Designing a minibinder against a Yimella lamin tail domain-containing protein

The site on this target, a lamin tail domain-containing protein from an unclassified Yimella, consists mostly of loops. A short hydrophobic stretch lies among acidic side chains, hydroxyls and amides, so a binder faces the problem of covering a small greasy patch while accommodating its polar surroundings.

Target sequence: MRRIAAGLAAACALSTIASGTHSADAALPPLKFGAFAADPRGNDLPVSNTKLNAEWIQLTNTTTRAINLTGYTVRDNGDNHIFRFPRNFVLGAKKTVTIRTGRGTASATNQYFGKTTQYVWNNTGDTARLVNSRGAVTHRCTYTKALSGMKYC

Starting minibinder, 73 residues: KHNDPEFIAGLIKQIEKMIEIAEMMQQGQNQEEAEALKEELGVPDFDYESPESLKELKKSLRSLKRRQKKLQQ

Computed backbone of the complex, before any changes:
């Protein structure tokens, strides 16, 4: 399509066919859910910290700048389970953090809901929501039941 | 998994056993029996000796019993 000069931007073809819309980064949200282990394999009982931590969701900073996640939350459908980022948690450019259901030592790469007896994500389906400090939902990822127990958002 | 009545009932039984174990260990009673029950239950990474953890178990139990009641209606 480079031979069809249509539309915008330095590399774009004519306006009738525009494969070179503005930057693909402009179409990506700055913070995006990635891999989502909503229903890890195995029996749900007994509930243990190991089983809780096999359930997780990843969040990636898609930009070239660090993002301060103060006041951001990760929530299930219906706000039954809410993870709150620590004050001044900074997610570096192009970095990913994993948010696990159970307990553990928080770090730049691993964060925890802190559940002891309850799973966060429904096996039959759920929606993860990223909520900014002003209460706006900035990204969603809906898991529907799958054999793998995984969703790639 | 979360609203399945069979799962909820099983989790309630698990938490009741965990409370029993934690009370034995925190009261300094029946330590051999408590360790055997802990091994049989298969939840070794719970802090049975923490009073705060026991308090959270009891809160969870109440919440789950309320959920179980709603599912039976």
């Amino acid at each position: 399509m480079r031979r069809i000069a249509a539309g915008l931007a330095a590399a774009c073809a004519l306006s009738t066919i525009a494969s070179g819309t503005h930057s693909a980064d402009a179409a990506l949200p700055p913070l995006k859910f990635g891999a989502f282990a909503a229903d890890p394999r195995g029996n749900d009982l007994p509930v243990s910290n190991t089983k809780l931590n096999a359930e997780w969701i990843q969040l990636t900073n898609t930009t070239t700048r660090a993002i301060n996640l103060t006041g951001y939350t990760v929530r299930d459908n219906g706000d039954n389970h809410i993870f709150r980022f620590p004050r001044n948690f900074v997610l570096g450019a192009k970095k990913t953090v994993t948010i696990r259901t159970g307990r553990g030592t928080a770090s730049a790469t691993n964060q925890y809901f802190g559940k002891t007896t309850q799973y966060v994500w429904n096996n039959t389906g759920d929606t993860a929501r990223l909520v900014n400090s002003r209460g706006a939902v900035t990204h969603r990822c809906t898991y529907t039941k799958a054999l793998s127990g995984m969703k790639y958002c | 998994k979360h609203n399945d009545p069979e799962f909820i009932a099983g989790l309630i039984k698990q938490i009741e056993k965990m409370i029993e174990i934690a009370e034995m260990m925190q009261q300094g009673q029946n330590q051999e029996e408590a360790e055997a029950l802990k091994e049989e239950l298969g939840v070794p990474d719970f802090d049975y000796e923490s009073p705060e953890s026991l308090k959270e178990l009891k809160k969870s139990l109440r919440s789950l019993k309320r959920r179980q009641k709603k599912l039976q209606q």

All structures and effects here come from comparing computed models, and none is measured.

1. This step changes binder lysine 1 to glutamine and phenylalanine 7 to asparagine. Lys1 forms salt bridges with target Asp39 and Asp44, while Phe7 rests against target Asp44, Leu45, Val47 and Tyr119. Considered together, the replacements are predicted to worsen binding greatly. No reliable bound arrangement emerges. Losing either the charge or the ring could be responsible.

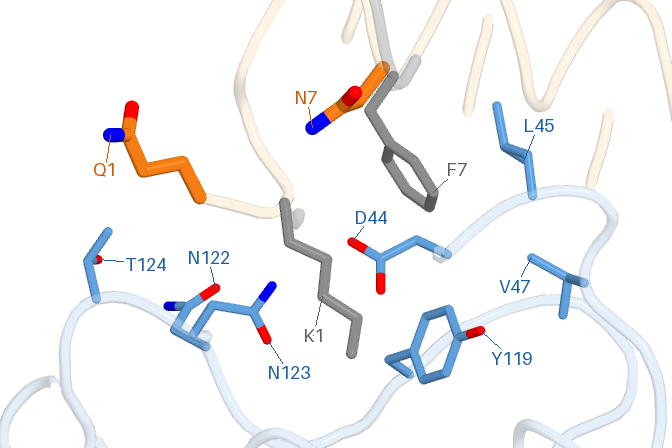
Lysine 1 to glutamine and phenylalanine 7 to asparagine, overlaid on the earlier pose, with old side chains gray, new ones orange, and target residues including Asp44, Leu45 and Tyr119 blue. Throughout, dashed lines are the polar contacts of just the one model drawn; only those that persist from model to model count as bonds in the text.

2. Binder leucine 41 to alanine shortens a helix 2 residue that only grazes target Pro46. Evaluated for its predicted effect on binding, the replacement is strongly unfavorable. The binder cannot be placed with confidence. So slight a contact hardly explains this, though the leucine may support the binder's own fold.

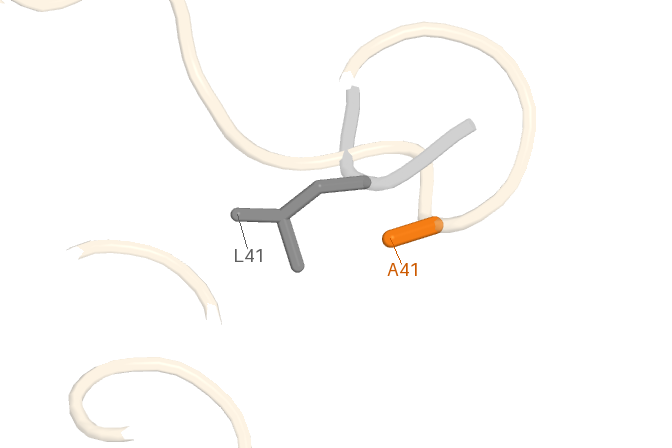
Leucine 41 to alanine, overlaid on the earlier pose, with no target residue near enough to draw.

3. Binder leucine 11 to glutamine accompanies arginine 67 to leucine. Leu11 lies against target Leu45 and Val47, and Arg67 brushes target Gln118. In this variant, the modelled interaction is greatly weakened. The pose is uncertain, and the effects of a more polar helix 1 and a less charged helix 3 cannot be separated.

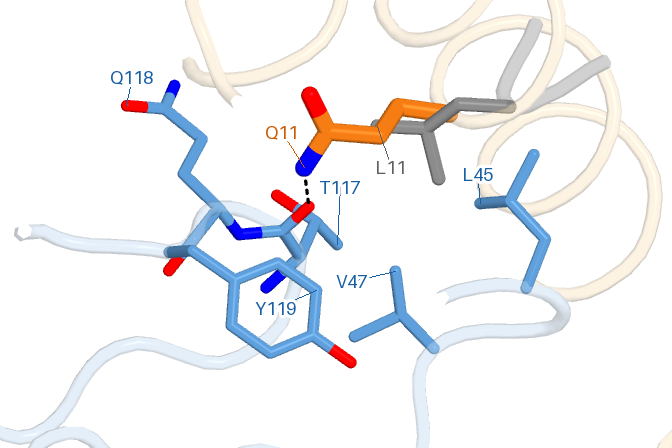
Leucine 11 to glutamine, near target Leu45, Val47 and Thr117.

4. This step changes binder leucine 11 to tyrosine, at the same hydrophobic patch, and glycine 42 to glutamate, in a loop that skims target Pro46. The pair sharply weakens predicted binding. Binder Tyr11 keeps the leucine's contacts and adds packing and a backbone hydrogen bond at target Thr117, which binder Ile15 no longer touches. The ring may crowd its neighbor, or the loop may need glycine's flexibility.

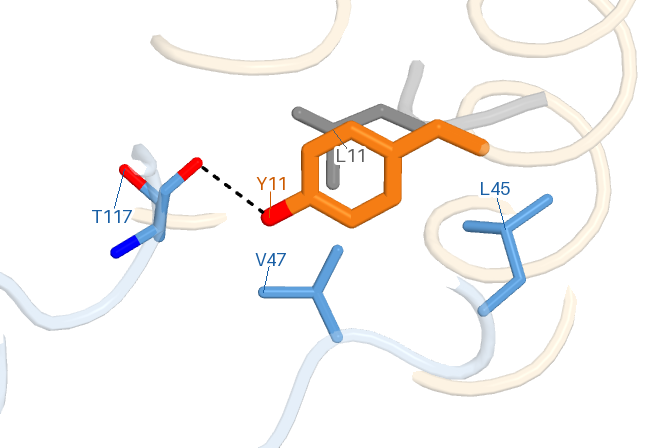
Leucine 11 to tyrosine, beside target Leu45, Val47 and Thr117.

5. Binder leucine 11 to asparagine is tried alone, again replacing the side chain that covers target Leu45 and Val47. What it produces in the model is essentially unaltered binding. Binder Asn11 gives up that packing and hydrogen bonds to the backbone of target Thr117, plausibly an even trade. The starting design remains the current lead.

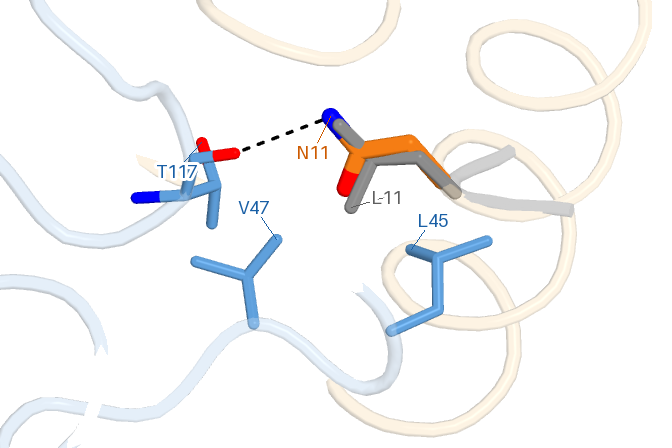
Leucine 11 to asparagine, beside target Leu45, Val47 and Thr117.

6. Consider binder alanine 36 to lysine, at a helix 2 position with no persistent target contact. It is predicted to leave binding about where it is. The lysine also finds no steady partner, presumably leaving its charge in solvent, and is not carried forward.

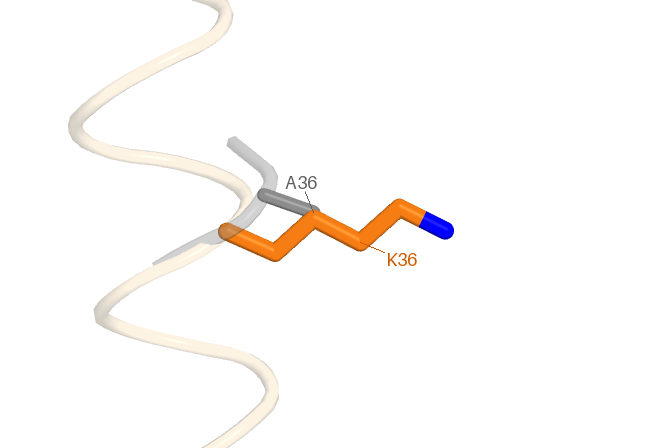
Alanine 36 to lysine, with no target residue near enough to draw.

7. Binder proline 44 to phenylalanine, in a loop, comes with serine 53 to asparagine, in helix 3. Neither original residue consistently touches the target. The computed call on binding is favorable, and this variant becomes the current lead. Neither new residue makes steady contact either, but binder Asp45 now settles against target Ser48. Removing the adjacent proline might let the loop adjust, although neither replacement can be credited alone.

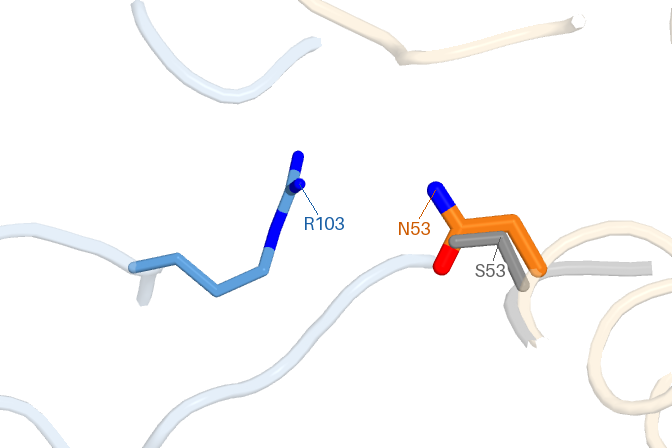
Serine 53 to asparagine, shown with target Arg103.

8. This step changes binder leucine 11 to phenylalanine and leucine 57 to valine. The first leucine meets target Leu45 and Val47, and the second just reaches target Thr117. In this variant, the predicted interaction is much weaker, with no dependable pose. A ring may fit poorly at position 11, as with tyrosine, but both aromatics arrive with a second replacement that could be responsible.

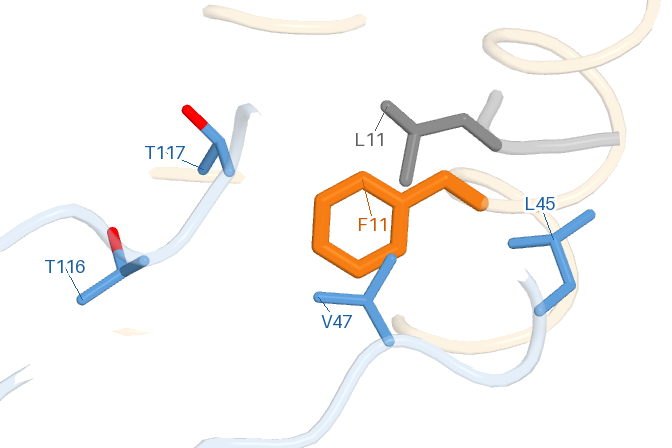
Leucine 11 to phenylalanine, near target Leu45, Val47, Thr116 and Thr117.

9. Binder phenylalanine 46 to histidine alters a loop residue in marginal contact with target Arg103. The replacement weakens predicted binding. The histidine has no lasting target contact, and its smaller, more polar ring may support the loop less well.

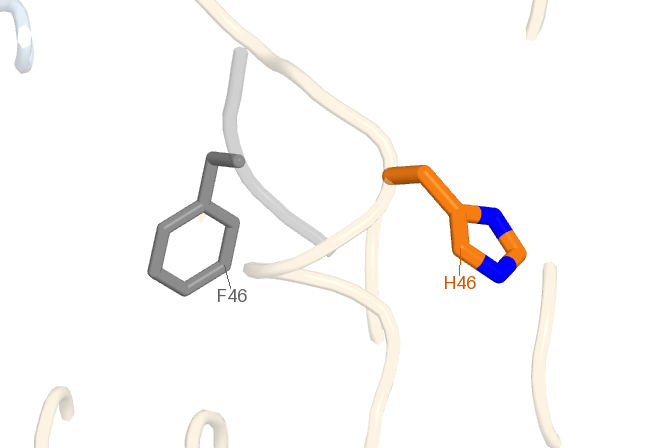
Phenylalanine 46 to histidine, with the old binder overlaid on the new pose and no target residue near enough to draw.

10. Binder glutamine 14 to glycine is paired with aspartate 45 to arginine. Gln14 lies on target Pro46 and Val47 and hydrogen bonds to the latter's backbone. Asp45 hydrogen bonds to target Asn49 and Thr50 and, through its own backbone, to target Arg103. What the pair produces is far weaker predicted binding, without a credible pose. Glycine removes a side chain and may loosen helix 1, while arginine's side chain cannot accept hydrogen bonds as aspartate's does.

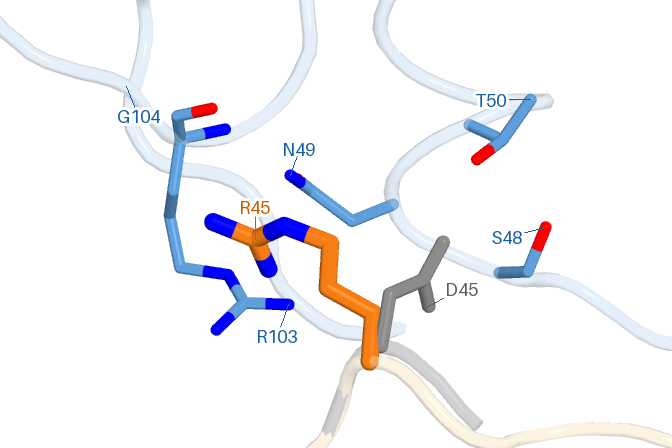
Aspartate 45 to arginine, overlaid on the earlier pose near target Ser48, Asn49, Thr50 and Arg103.

11. Consider binder phenylalanine 7 to leucine, which replaces the ring spanning target Asp44, Leu45, Val47 and Tyr119. It is expected to worsen binding severely. Of those partners, the leucine keeps only Leu45. New contacts from binder Lys1 to target Asn122 and binder Leu64 to target Gln118 do not compensate. Hydrophobicity alone seems insufficient here without the ring's breadth.

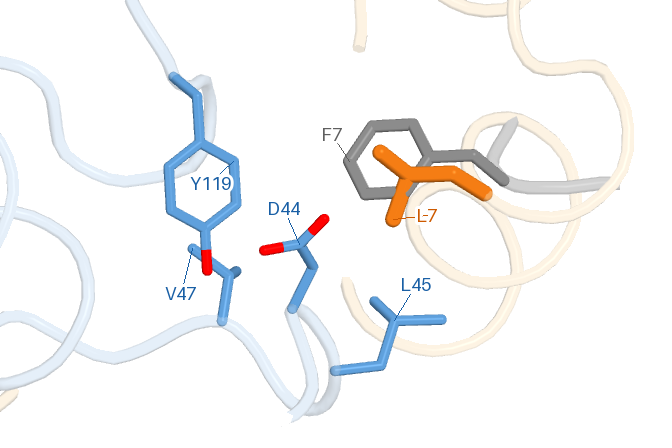
Phenylalanine 7 to leucine, among target Asp44, Leu45, Val47 and Tyr119.

12. Binder serine 60 to aspartate changes a helix 3 residue that, in the current lead, only brushes target Thr117. The predicted effect on binding is favorable, and the variant becomes the current lead. Binder Asp60 hydrogen bonds to that threonine, and binder Leu64 gains packing against target Gln118. The carboxylate, a stronger acceptor with more reach, probably steadies the helix against this target loop.

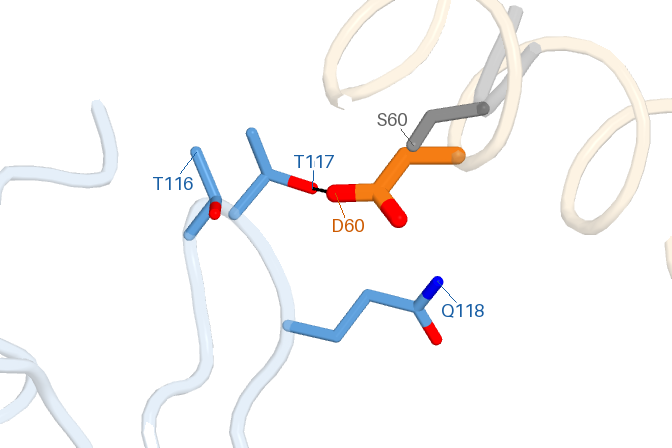
Serine 60 to aspartate, beside target Thr116, Thr117 and Gln118.

13. This step changes binder histidine 2 to asparagine and valine 43 to tyrosine. His2 touches target His81 and Asn122, and Val43 sits on target Pro46 and Ser48. In this variant, the computed interaction is greatly weakened. Binder Asn2 hydrogen bonds to target Asn122, while binder Tyr43 lies along target Val47 to Asn49 and hydrogen bonds to Arg103 and the Thr116 backbone. However, binder Lys1 loses its salt bridge, and binder Phe7 and Asp45 lose some packing. The bulkier tyrosine may shift the interface, though its effect is not isolated.

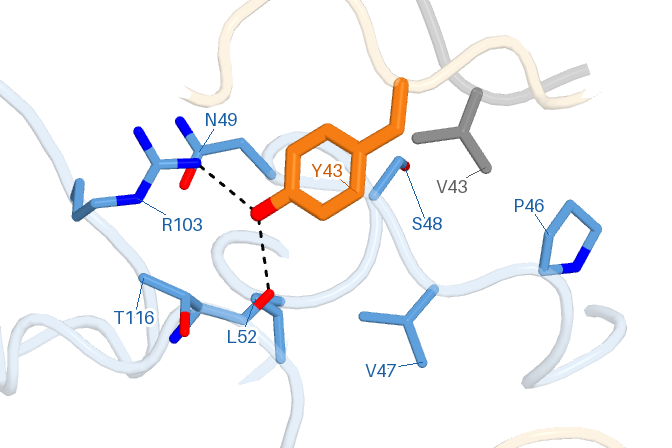
Valine 43 to tyrosine, near target Pro46, Val47, Ser48, Arg103 and Thr116.

14. Binder glutamine 14 to valine accompanies aspartate 45 to glutamine. The original residues hydrogen bond to the target backbone, the first at Val47 and the second at Asn49 and Thr50. The pair greatly weakens modelled binding and leaves the pose unresolved. Valine's side chain cannot hydrogen bond, and the longer, neutral glutamine may be a poor stand-in for aspartate.

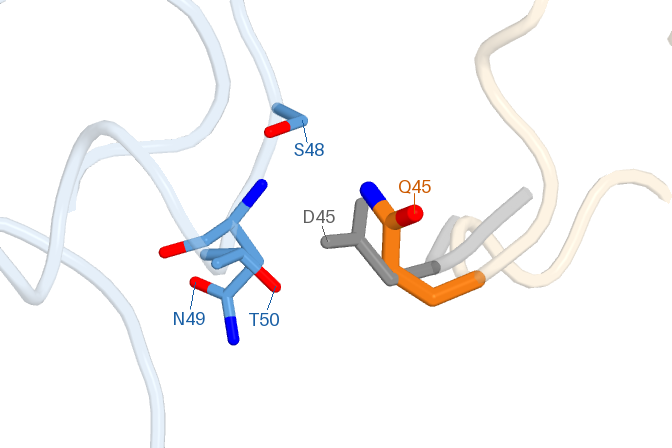
Aspartate 45 to glutamine, overlaid on the earlier pose near target Ser48, Asn49 and Thr50.

15. Binder leucine 11 to methionine comes with glutamine 14 to leucine. Leu11 now touches target Leu45, Val47 and Thr117, and Gln14 still engages target Pro46 and Val47. What these replacements produce is much weaker predicted binding. No trustworthy pose results. Losing the glutamine's hydrogen bond is a plausible cause, shared by every position 14 variant, but methionine may contribute.

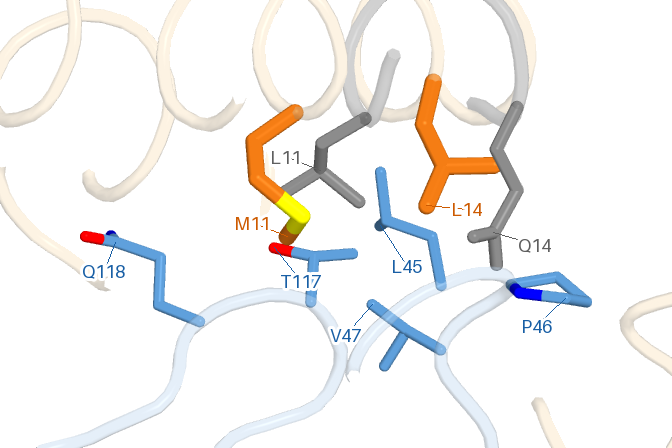
Leucine 11 to methionine and glutamine 14 to leucine, near target Leu45, Pro46, Val47 and Thr117.

16. Consider binder lysine 1 to asparagine with aspartate 45 to serine. Lys1 pairs with target Asp44 and hydrogen bonds to target Asn123, while Asp45 engages target Ser48, Asn49 and Thr50. The combination is predicted to worsen binding sharply. Both new residues make only glancing contacts, suggesting that these shorter, neutral side chains cannot sustain the salt bridge and hydrogen bonds.

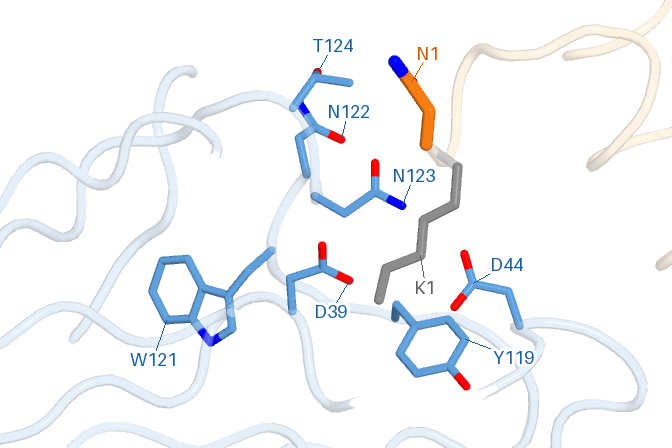
Lysine 1 to asparagine, near target Asp39, Asp44, Tyr119 and Asn123.

The best design is the one from step 12, carrying proline 44 to phenylalanine, serine 53 to asparagine and serine 60 to aspartate. Its interface is modelled with confidence, and its predicted binding is far better than the starting design's.

Final sequence: KHNDPEFIAGLIKQIEKMIEIAEMMQQGQNQEEAEALKEELGVFDFDYESPENLKELKKDLRSLKRRQKKLQQ

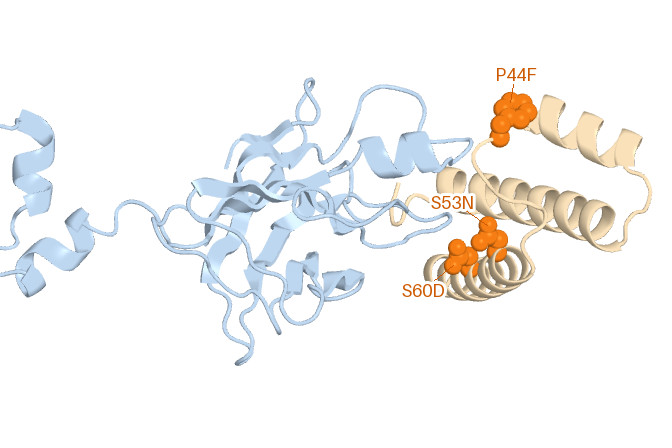
The final complex, with the target pale blue, the binder pale orange and side chains that differ from the start as orange spheres.

Against this target, the predictions favor a broad aromatic side chain at binder position 7, covering target Leu45, Val47 and Tyr119. They also favor aspartate at position 60, bonding to target Thr117, and phenylalanine over histidine at position 46, which ends up against target Thr116. Single replacements support each of these choices.

With less certainty, since the evidence comes from paired replacements, they favor keeping the positive charge of binder Lys1 by target Asp44, the amide of binder Gln14 at the target's Val47 backbone, compact binder Val43 on target Pro46, and the carboxylate of binder Asp45 at target Asn49 and Thr50. Binder Phe44 and Asn53 are favored together, and binder position 11 accepts either leucine or asparagine.

The predictions argue against shrinking binder Phe7 or Leu41, removing the polar anchors or, more tentatively, enlarging binder positions 11 and 43. In these models, extra contacts do not pay when established ones are lost along the way.